User: How does this starting minibinder sit on its target, a DUF1080 domain-containing protein?

Target: MTTTREDLVFFDAFDGALDPEWTWLREHPGFWRLQDGLEIRVEPGVADTVQNALLRPAPDRIAGTWAIEVTVYNHTHPIQQYEQAGITWYQNGKPVFKQVKELIDGDLYIIPGRKPMPTQSVRLRLVVTADSWEAQYRPEGEDQFHTADRGELPPPGDDQVSIQCYNGPENAKHWIRFRDFQIKRLG

Starting design: MVKEILEKAKETVKNSFEAVFIVPKKEAEELIELLEEYIEELKELSEETDTEYEAEISKDPKGLTFPLMVNIKKGGLSRYVEVFFKLVN

Here is the predicted structure of the unmutated complex.
Amino acid sequence: MTTTREDLVFFDAFDGALDPEWTWLREHPGFWRLQDGLEIRVEPGVADTVQNALLRPAPDRIAGTWAIEVTVYNHTHPIQQYEQAGITWYQNGKPVFKQVKELIDGDLYIIPGRKPMPTQSVRLRLVVTADSWEAQYRPEGEDQFHTADRGELPPPGDDQVSIQCYNGPENAKHWIRFRDFQIKRLG
Amino acid sequence: MVKEILEKAKETVKNSFEAVFIVPKKEAEELIELLEEYIEELKELSEETDTEYEAEISKDPKGLTFPLMVNIKKGGLSRYVEVFFKLVN
């Protein structure tokens, strides 16, 4: 059995102040807070209008293979159709794909892959190479990551990665808690 | 008009991963019929080519917002697309 080497190159526990490499897209300061992680209000909207998306430069996927990880905790249980939270990949200022936990017709799923994900917390792991992504997830209480799906990445551009949440209800205050954002170099 | 919206939705499925379009409520039934026809076309294309399309619309598309959801698979690689239609008066 061969153990893959993992080198931690970025870590934000969200435990005092946000790392200075983070940039807010459409910041709504009253709707995020540091409280046992980074909590963000799940506002109405879609990818094109998302408030409080937190972005940083993506790792250099030409130089290596990388894992991007974050724990997504539903502080508030979702009730709004398509309410979602997770990781989004941006190129040249525009979102180009996502890996999220999403409420669809009353049930929670990992998207892409449409894997049932009913637990309150999940560790998302996005593995990227020069030309591909693999979306992995580890449900609360489990030790192993599962593969949800895999696909192609476009050629590198001005790449950024975000954590964000949207499609929340207009008439209720819902919060997502993000914990322990990490970028690791693999091999 | 709904035909134009449908064509923009098809373009999103081809080239993107997510979009939202505003649709007058009175036109929703026509759009749903066109989307169901499109879904059937994708099903036929899946049977005829090496690209698999799994497409659906929400179980209750008469809500204020509903999606067309398309999963596109070729060679073990996937692309997932959501097109949201927001109904307005």

Expert: It lays four strands and a loop against the target. Binder F17 rests on target A47 and the stretch from P95 to K98, while binder E18 and E82 form salt bridges with target K98. Binder P67 and F84 meet target Y82, and binder L77 and S78 run alongside target D149 to E152. All structures and binding effects described here are computed predictions, not measurements.

Each round mutates the best binder so far, called the template, and is judged against it.

User: What happens with V20->E and T65->M? Binder V20 touches target V46, and T65 only grazes target Y82.

Expert: Predicted binding is greatly improved, and both mutations enter the template. E20 still touches V46, while M65 and binder S58 now lie against target Y82. Methionine's long, flexible side chain probably covers that ring better than threonine can, though neither mutation is tested alone.

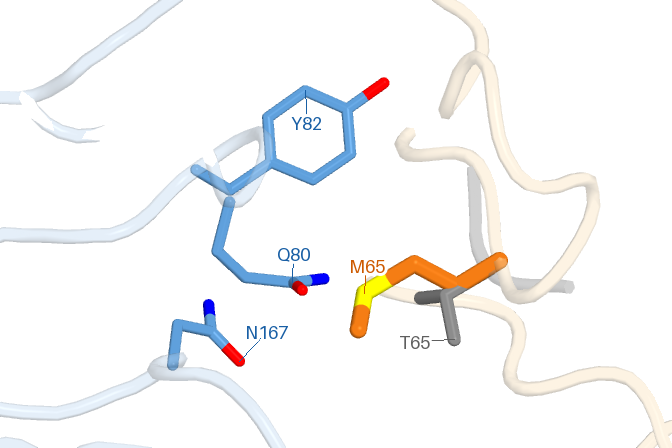
T65->M near target Q80, Y82 and N167, with the old side chain gray, the new one orange and target residues blue. These views use one predicted model apiece and draw its polar contacts as dashes; the description keeps to bonds found in a majority of the models.

User: What about E20->W with F84->Q? Both old residues touch target V46, and F84 also meets target Y82.

Expert: The pair ranks far lower, so the template stays. W20 keeps the V46 contact. Binder Q84 loses it, but still meets Y82 and hydrogen-bonds to target N167. Binder E18 and S58 lose hydrogen bonds too. An amide may replace a nonpolar ring poorly, or tryptophan may be too bulky.

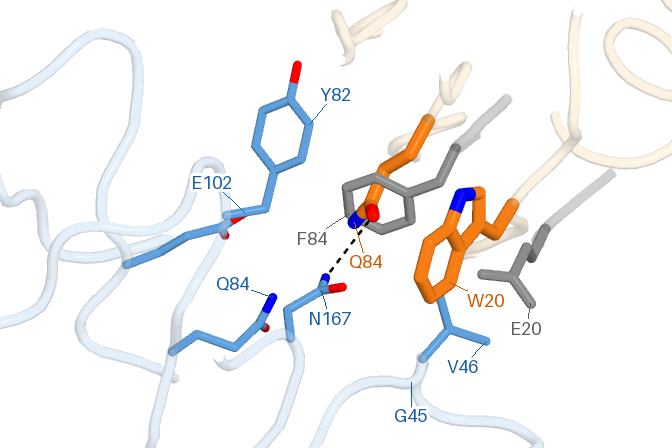
F84->Q and E20->W with target V46, Y82 and N167.

User: And P67->A with L77->S? P67 sits against target Y82, and L77 spans target R150, G151 and E152.

Expert: Computed binding goes down, and neither is kept. A67 has no stable partner, and S77 reaches only E152, with a hydrogen bond. The binder shifts, losing the salt bridges from its E18 to target K98 and its E56 to target R114. The smaller side chains probably brace it less well.

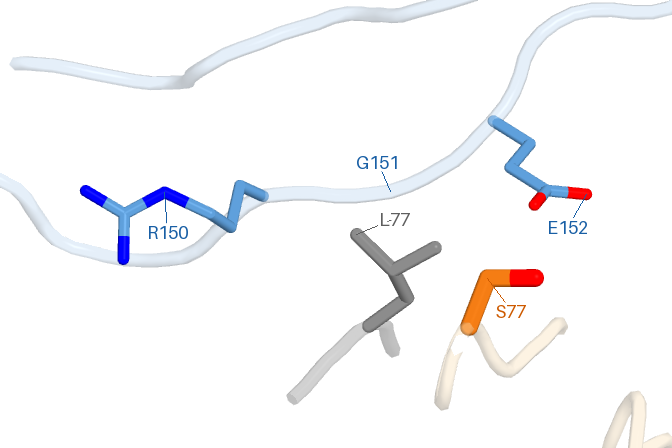
L77->S beside target R150, G151 and E152.

User: How do F66->L and L77->V fare? F66 just brushes target Y82, while L77 covers target R150 to E152.

Expert: They are predicted to be very harmful and are dropped. L66 makes no lasting contact, V77 misses R150, and binder M69 comes off target I104. Valine is nonpolar but may be too short here, although position 66 could share the blame.

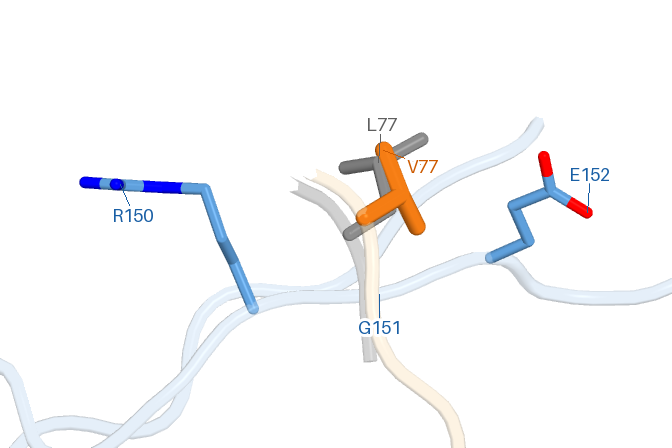
L77->V beside target R150, G151 and E152.

User: Suppose F66->V comes with Y80->L? F66 skims target Y82, and binder Y80 lies on target I111 and P112.

Expert: Predicted binding is sharply reduced, leaving the template as it is. L80 holds I111 but loses P112, V66 has no steady partner, and binder S58 loses contacts with target Q81 and Y82. Two aromatic rings go at once, and the breadth of either may matter.

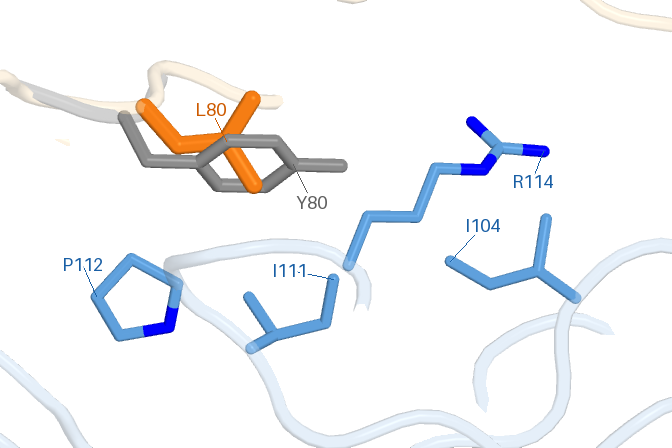
Y80->L with target I104, I111, P112 and R114.

User: What of L77->A and F84->L? L77 lies along target R150 to E152, and F84 bridges target V46 and Y82.

Expert: This variant ranks far below the template and is set aside. A77 gives up R150, and L84 gives up V46. Binder M69 and E82 gain contact with target Y82 as binder S58 loses it. Both replacements are nonpolar, which suggests that reach matters as well as greasiness.

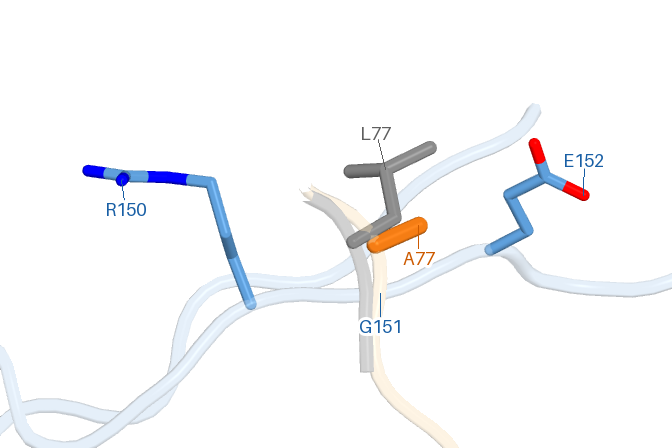
L77->A beside target R150, G151 and E152.

User: And F17->M with D60->N? F17 nestles against target A47 and P95 to K98, while D60 touches target Q81.

Expert: The combination is predicted to be damaging and is not adopted. M17 retains P95 to K98 but loses A47, and N60 has no consistent contact. Methionine may fill the site less fully than a ring, but the change at 60 could also contribute.

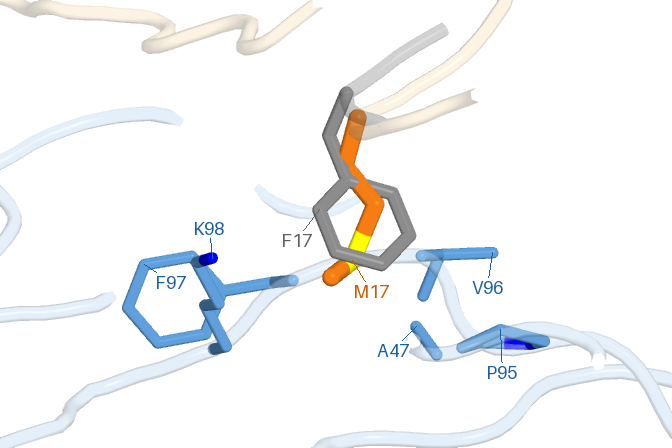
F17->M with target A47 and P95 to K98.

User: What do M65->Q and E82->Q do? M65 rests on target Y82. Binder E82 pairs with target K98 but sits near the like charge of target E102.

Expert: Computed binding goes down steeply, so both are discarded. Q65 still touches Y82 and adds a hydrogen bond to target N167, while binder Q82 hydrogen-bonds to K98 and E102. These bonds apparently fail to make up for losing the salt bridge, methionine's nonpolar surface, or both.

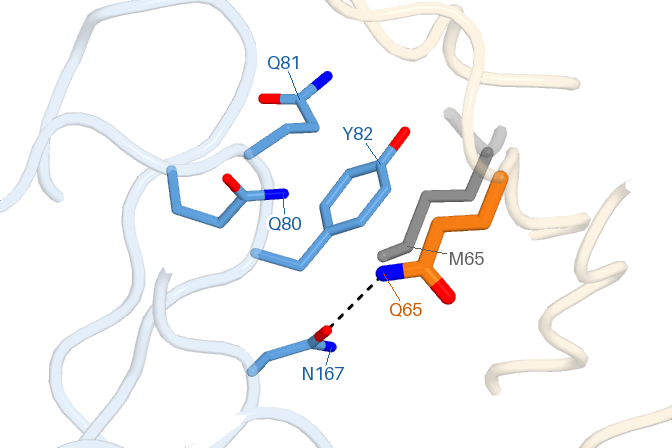
M65->Q near target Q80, Q81, Y82 and N167.

User: What about P67->A alone, replacing the proline that touches target Y82?

Expert: It ranks much lower, and the template is retained. A67 loses its hold on Y82, the binder shifts, and binder E56 parts from target R114. Alanine is probably too small to support this contact. The contacts do not explain why the drop is milder when L77->S comes with it.

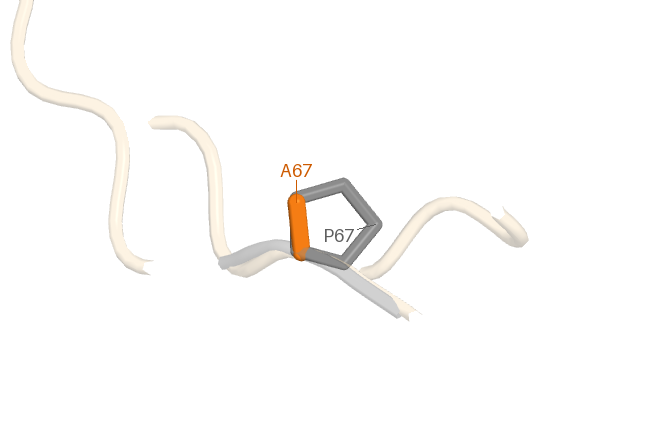
P67->A, with the old binder laid onto the new pose.

User: And E82->Q alone, at the glutamate that pairs with target K98 near target E102?

Expert: It is predicted to be highly damaging, so glutamate stays. Glutamine again hydrogen-bonds to both residues, and binder S58 loses contacts with target Q81 and Y82. The attraction to K98 seems to outweigh any repulsion from E102.

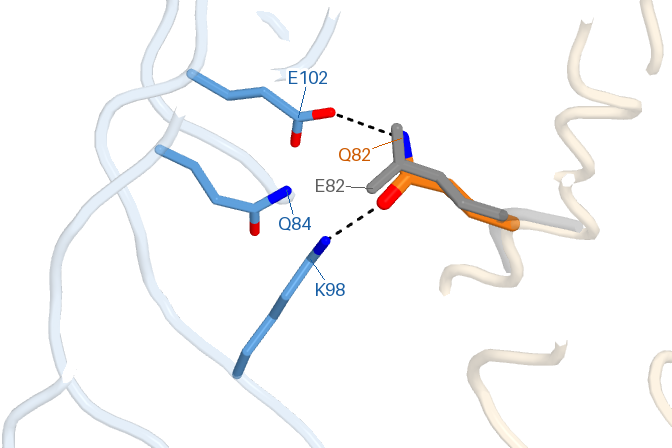
E82->Q with target Q84, K98 and E102.

User: How about M1->G and K14->E? Neither M1, at the binder's tip, nor K14, in its first helix, steadily touches the target.

Expert: Computed binding goes up, and both join the template. The new residues make no steady contact either. Elsewhere, binder D60 gains a backbone hydrogen bond with target Y82, binder M69 settles against that residue, and binder S58 loses its bond to target Q81. Any effect appears indirect, and the contacts give no clear cause.

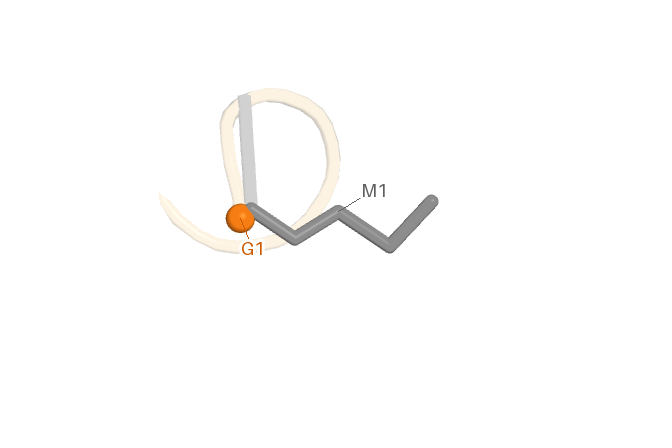
M1->G, with no target residue close enough to draw.

User: What follows from F66->Y with L77->V? F66 lightly touches target Y82, and L77 extends over target R150 to E152.

Expert: Predicted binding is greatly reduced, and neither carries forward. Y66 still only grazes Y82, V77 again misses R150, and binder S58 and K59 lose contacts with Y82. A second drop with valine suggests that leucine's reach matters, though both rounds also alter position 66.

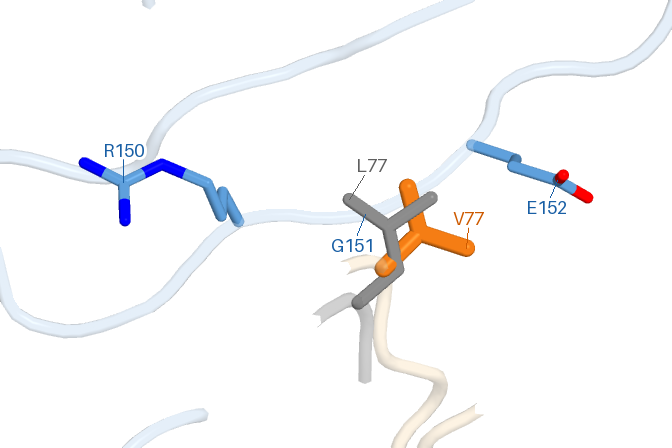
L77->V with target R150, G151 and E152.

User: And E18->D with E56->R? E18 pairs with target K98 and hydrogen-bonds to target Y166 and the A47 backbone. E56 pairs with target R114.

Expert: Together they are predicted to be severely harmful and are left out. D18 keeps the salt bridge but loses both hydrogen bonds, probably because it is one carbon shorter. R56 finds target D105 but puts a positive charge beside R114. Either change could account for the loss.

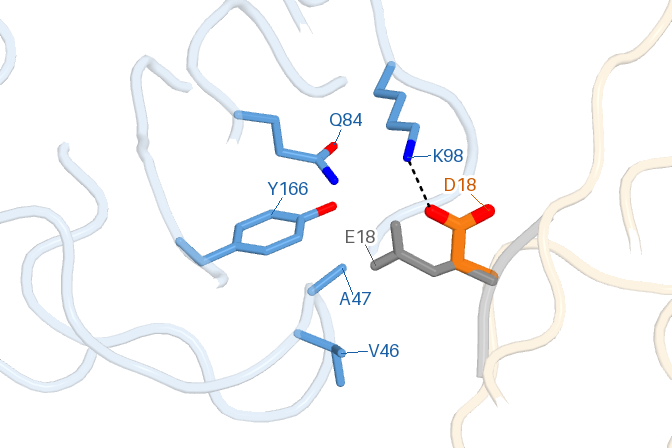
E18->D with target A47, K98 and Y166.

User: What does P67->V do, where proline leans on target Y82?

Expert: It is predicted to be advantageous and becomes part of the template. V67 touches the same residue, so the contacts alone do not explain the gain. Its branched side chain may fit the ring more snugly, supplying bulk that alanine lacks, and valine generally suits a strand better than proline.

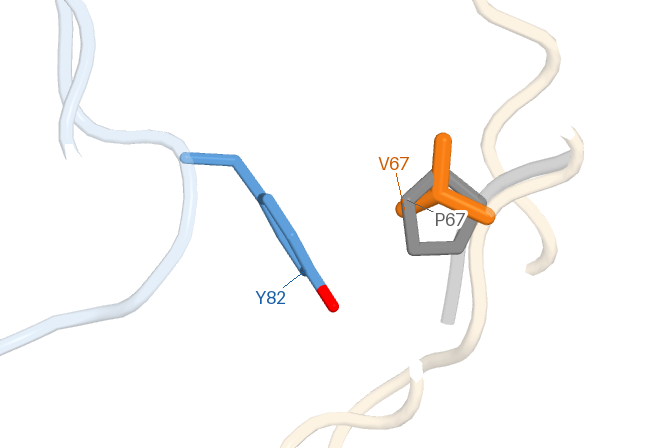
P67->V beside target Y82.

User: What about E18->I, given that glutamate's bonds to target A47, K98 and Y166?

Expert: The variant ranks far lower, and E18 remains. Isoleucine touches A47 but makes none of those bonds, and binder F17 loses its own contact with A47. Taken with the aspartate variant, this suggests the site needs both charge and length.

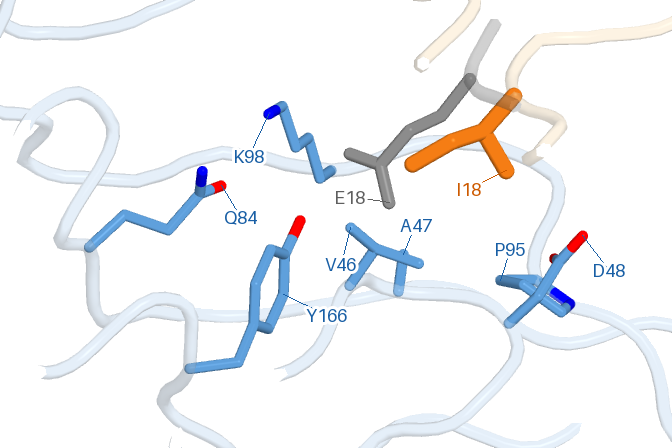
E18->I with target A47, K98 and Y166.

User: How does Y80->I fare, replacing the ring on target I111 and P112?

Expert: Computed binding goes down a long way, so tyrosine stays. The variant cannot be placed reliably on the target, leaving its contacts unknown. Since the leucine variant also fares badly, a broad, flat ring may suit this surface better than a branched chain.

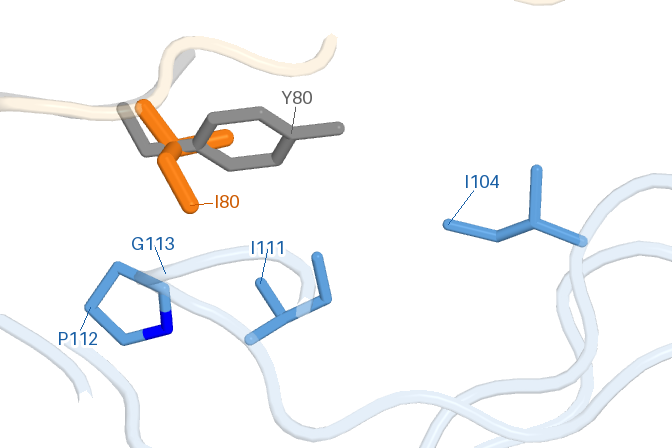
Y80->I, laid onto the earlier design's pose, near target I104, I111 and P112.

User: And E82->L with F84->L? Binder E82 pairs with target K98, and F84 contacts target V46 and Y82.

Expert: The pair is predicted to be very damaging, and the template holds. The binder's position is too uncertain to read new contacts. Leucine cannot form a salt bridge and is smaller than phenylalanine, so both mutations are plausible causes.

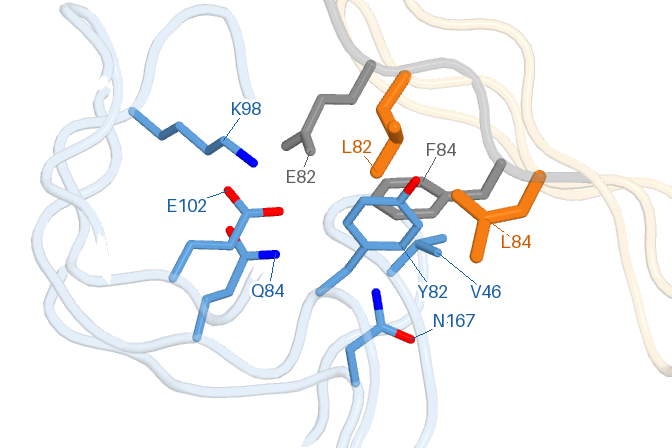
F84->L and E82->L with target V46, Y82, K98 and E102.

User: What happens with F17->Y, where the ring meets target A47 and P95 to K98?

Expert: Predicted binding is strongly reduced, and phenylalanine is kept. Y17 retains P95, V96 and F97 but loses A47 and K98. The added hydroxyl may lack room or a bonding partner, nudging the ring out of place.

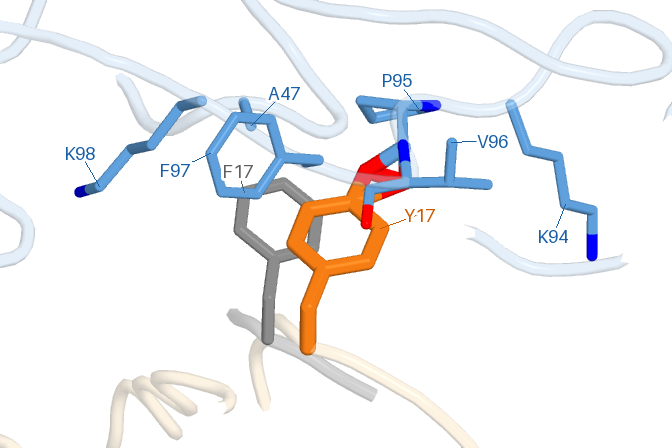
F17->Y with target A47 and K94 to K98.

User: Which design ranks highest overall?

Expert: The template carrying M1->G, K14->E, V20->E, T65->M and P67->V. It ranks far higher than the start, and its interface is predicted with confidence.

Its sequence: GVKEILEKAKETVENSFEAEFIVPKKEAEELIELLEEYIEELKELSEETDTEYEAEISKDPKGLMFVLMVNIKKGGLSRYVEVFFKLVN

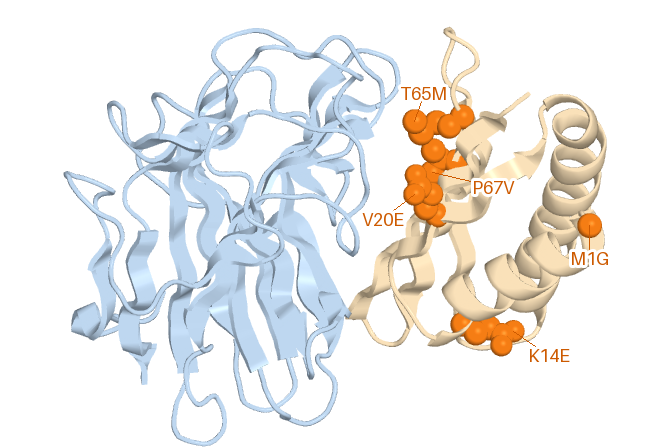
The whole final complex, with the target pale blue, the binder pale orange and side chains that differ from the start as orange spheres.

User: What does this target want from a binder?

Expert: The predictions favor glutamates at binder positions 18 and 82, both paired with target K98, with E18 also reaching target A47 and Y166. They favor phenylalanine at 17, against target A47 and P95 to K98, and tyrosine at 80, over target I111 and P112. Target Y82 is best met by nonpolar bulk, with valine at binder position 67 ahead of proline and alanine. Single mutations support each of these choices.

The evidence is less direct, coming from paired mutations, for binder M65 on target Y82, binder F84 across target V46 and Y82, binder L77 along target R150 to E152, and binder E56 opposite target R114. Binder S58 and S78 supply hydrogen bonds, and M69 adds packing, but none of them is varied.

The predictions argue against removing either charge beside target K98, shortening the nonpolar side chains that span a patch, trading interface rings for aliphatic chains, or adding a hydroxyl at position 17. In these variants, new hydrogen bonds do not make up for a lost salt bridge or lost packing.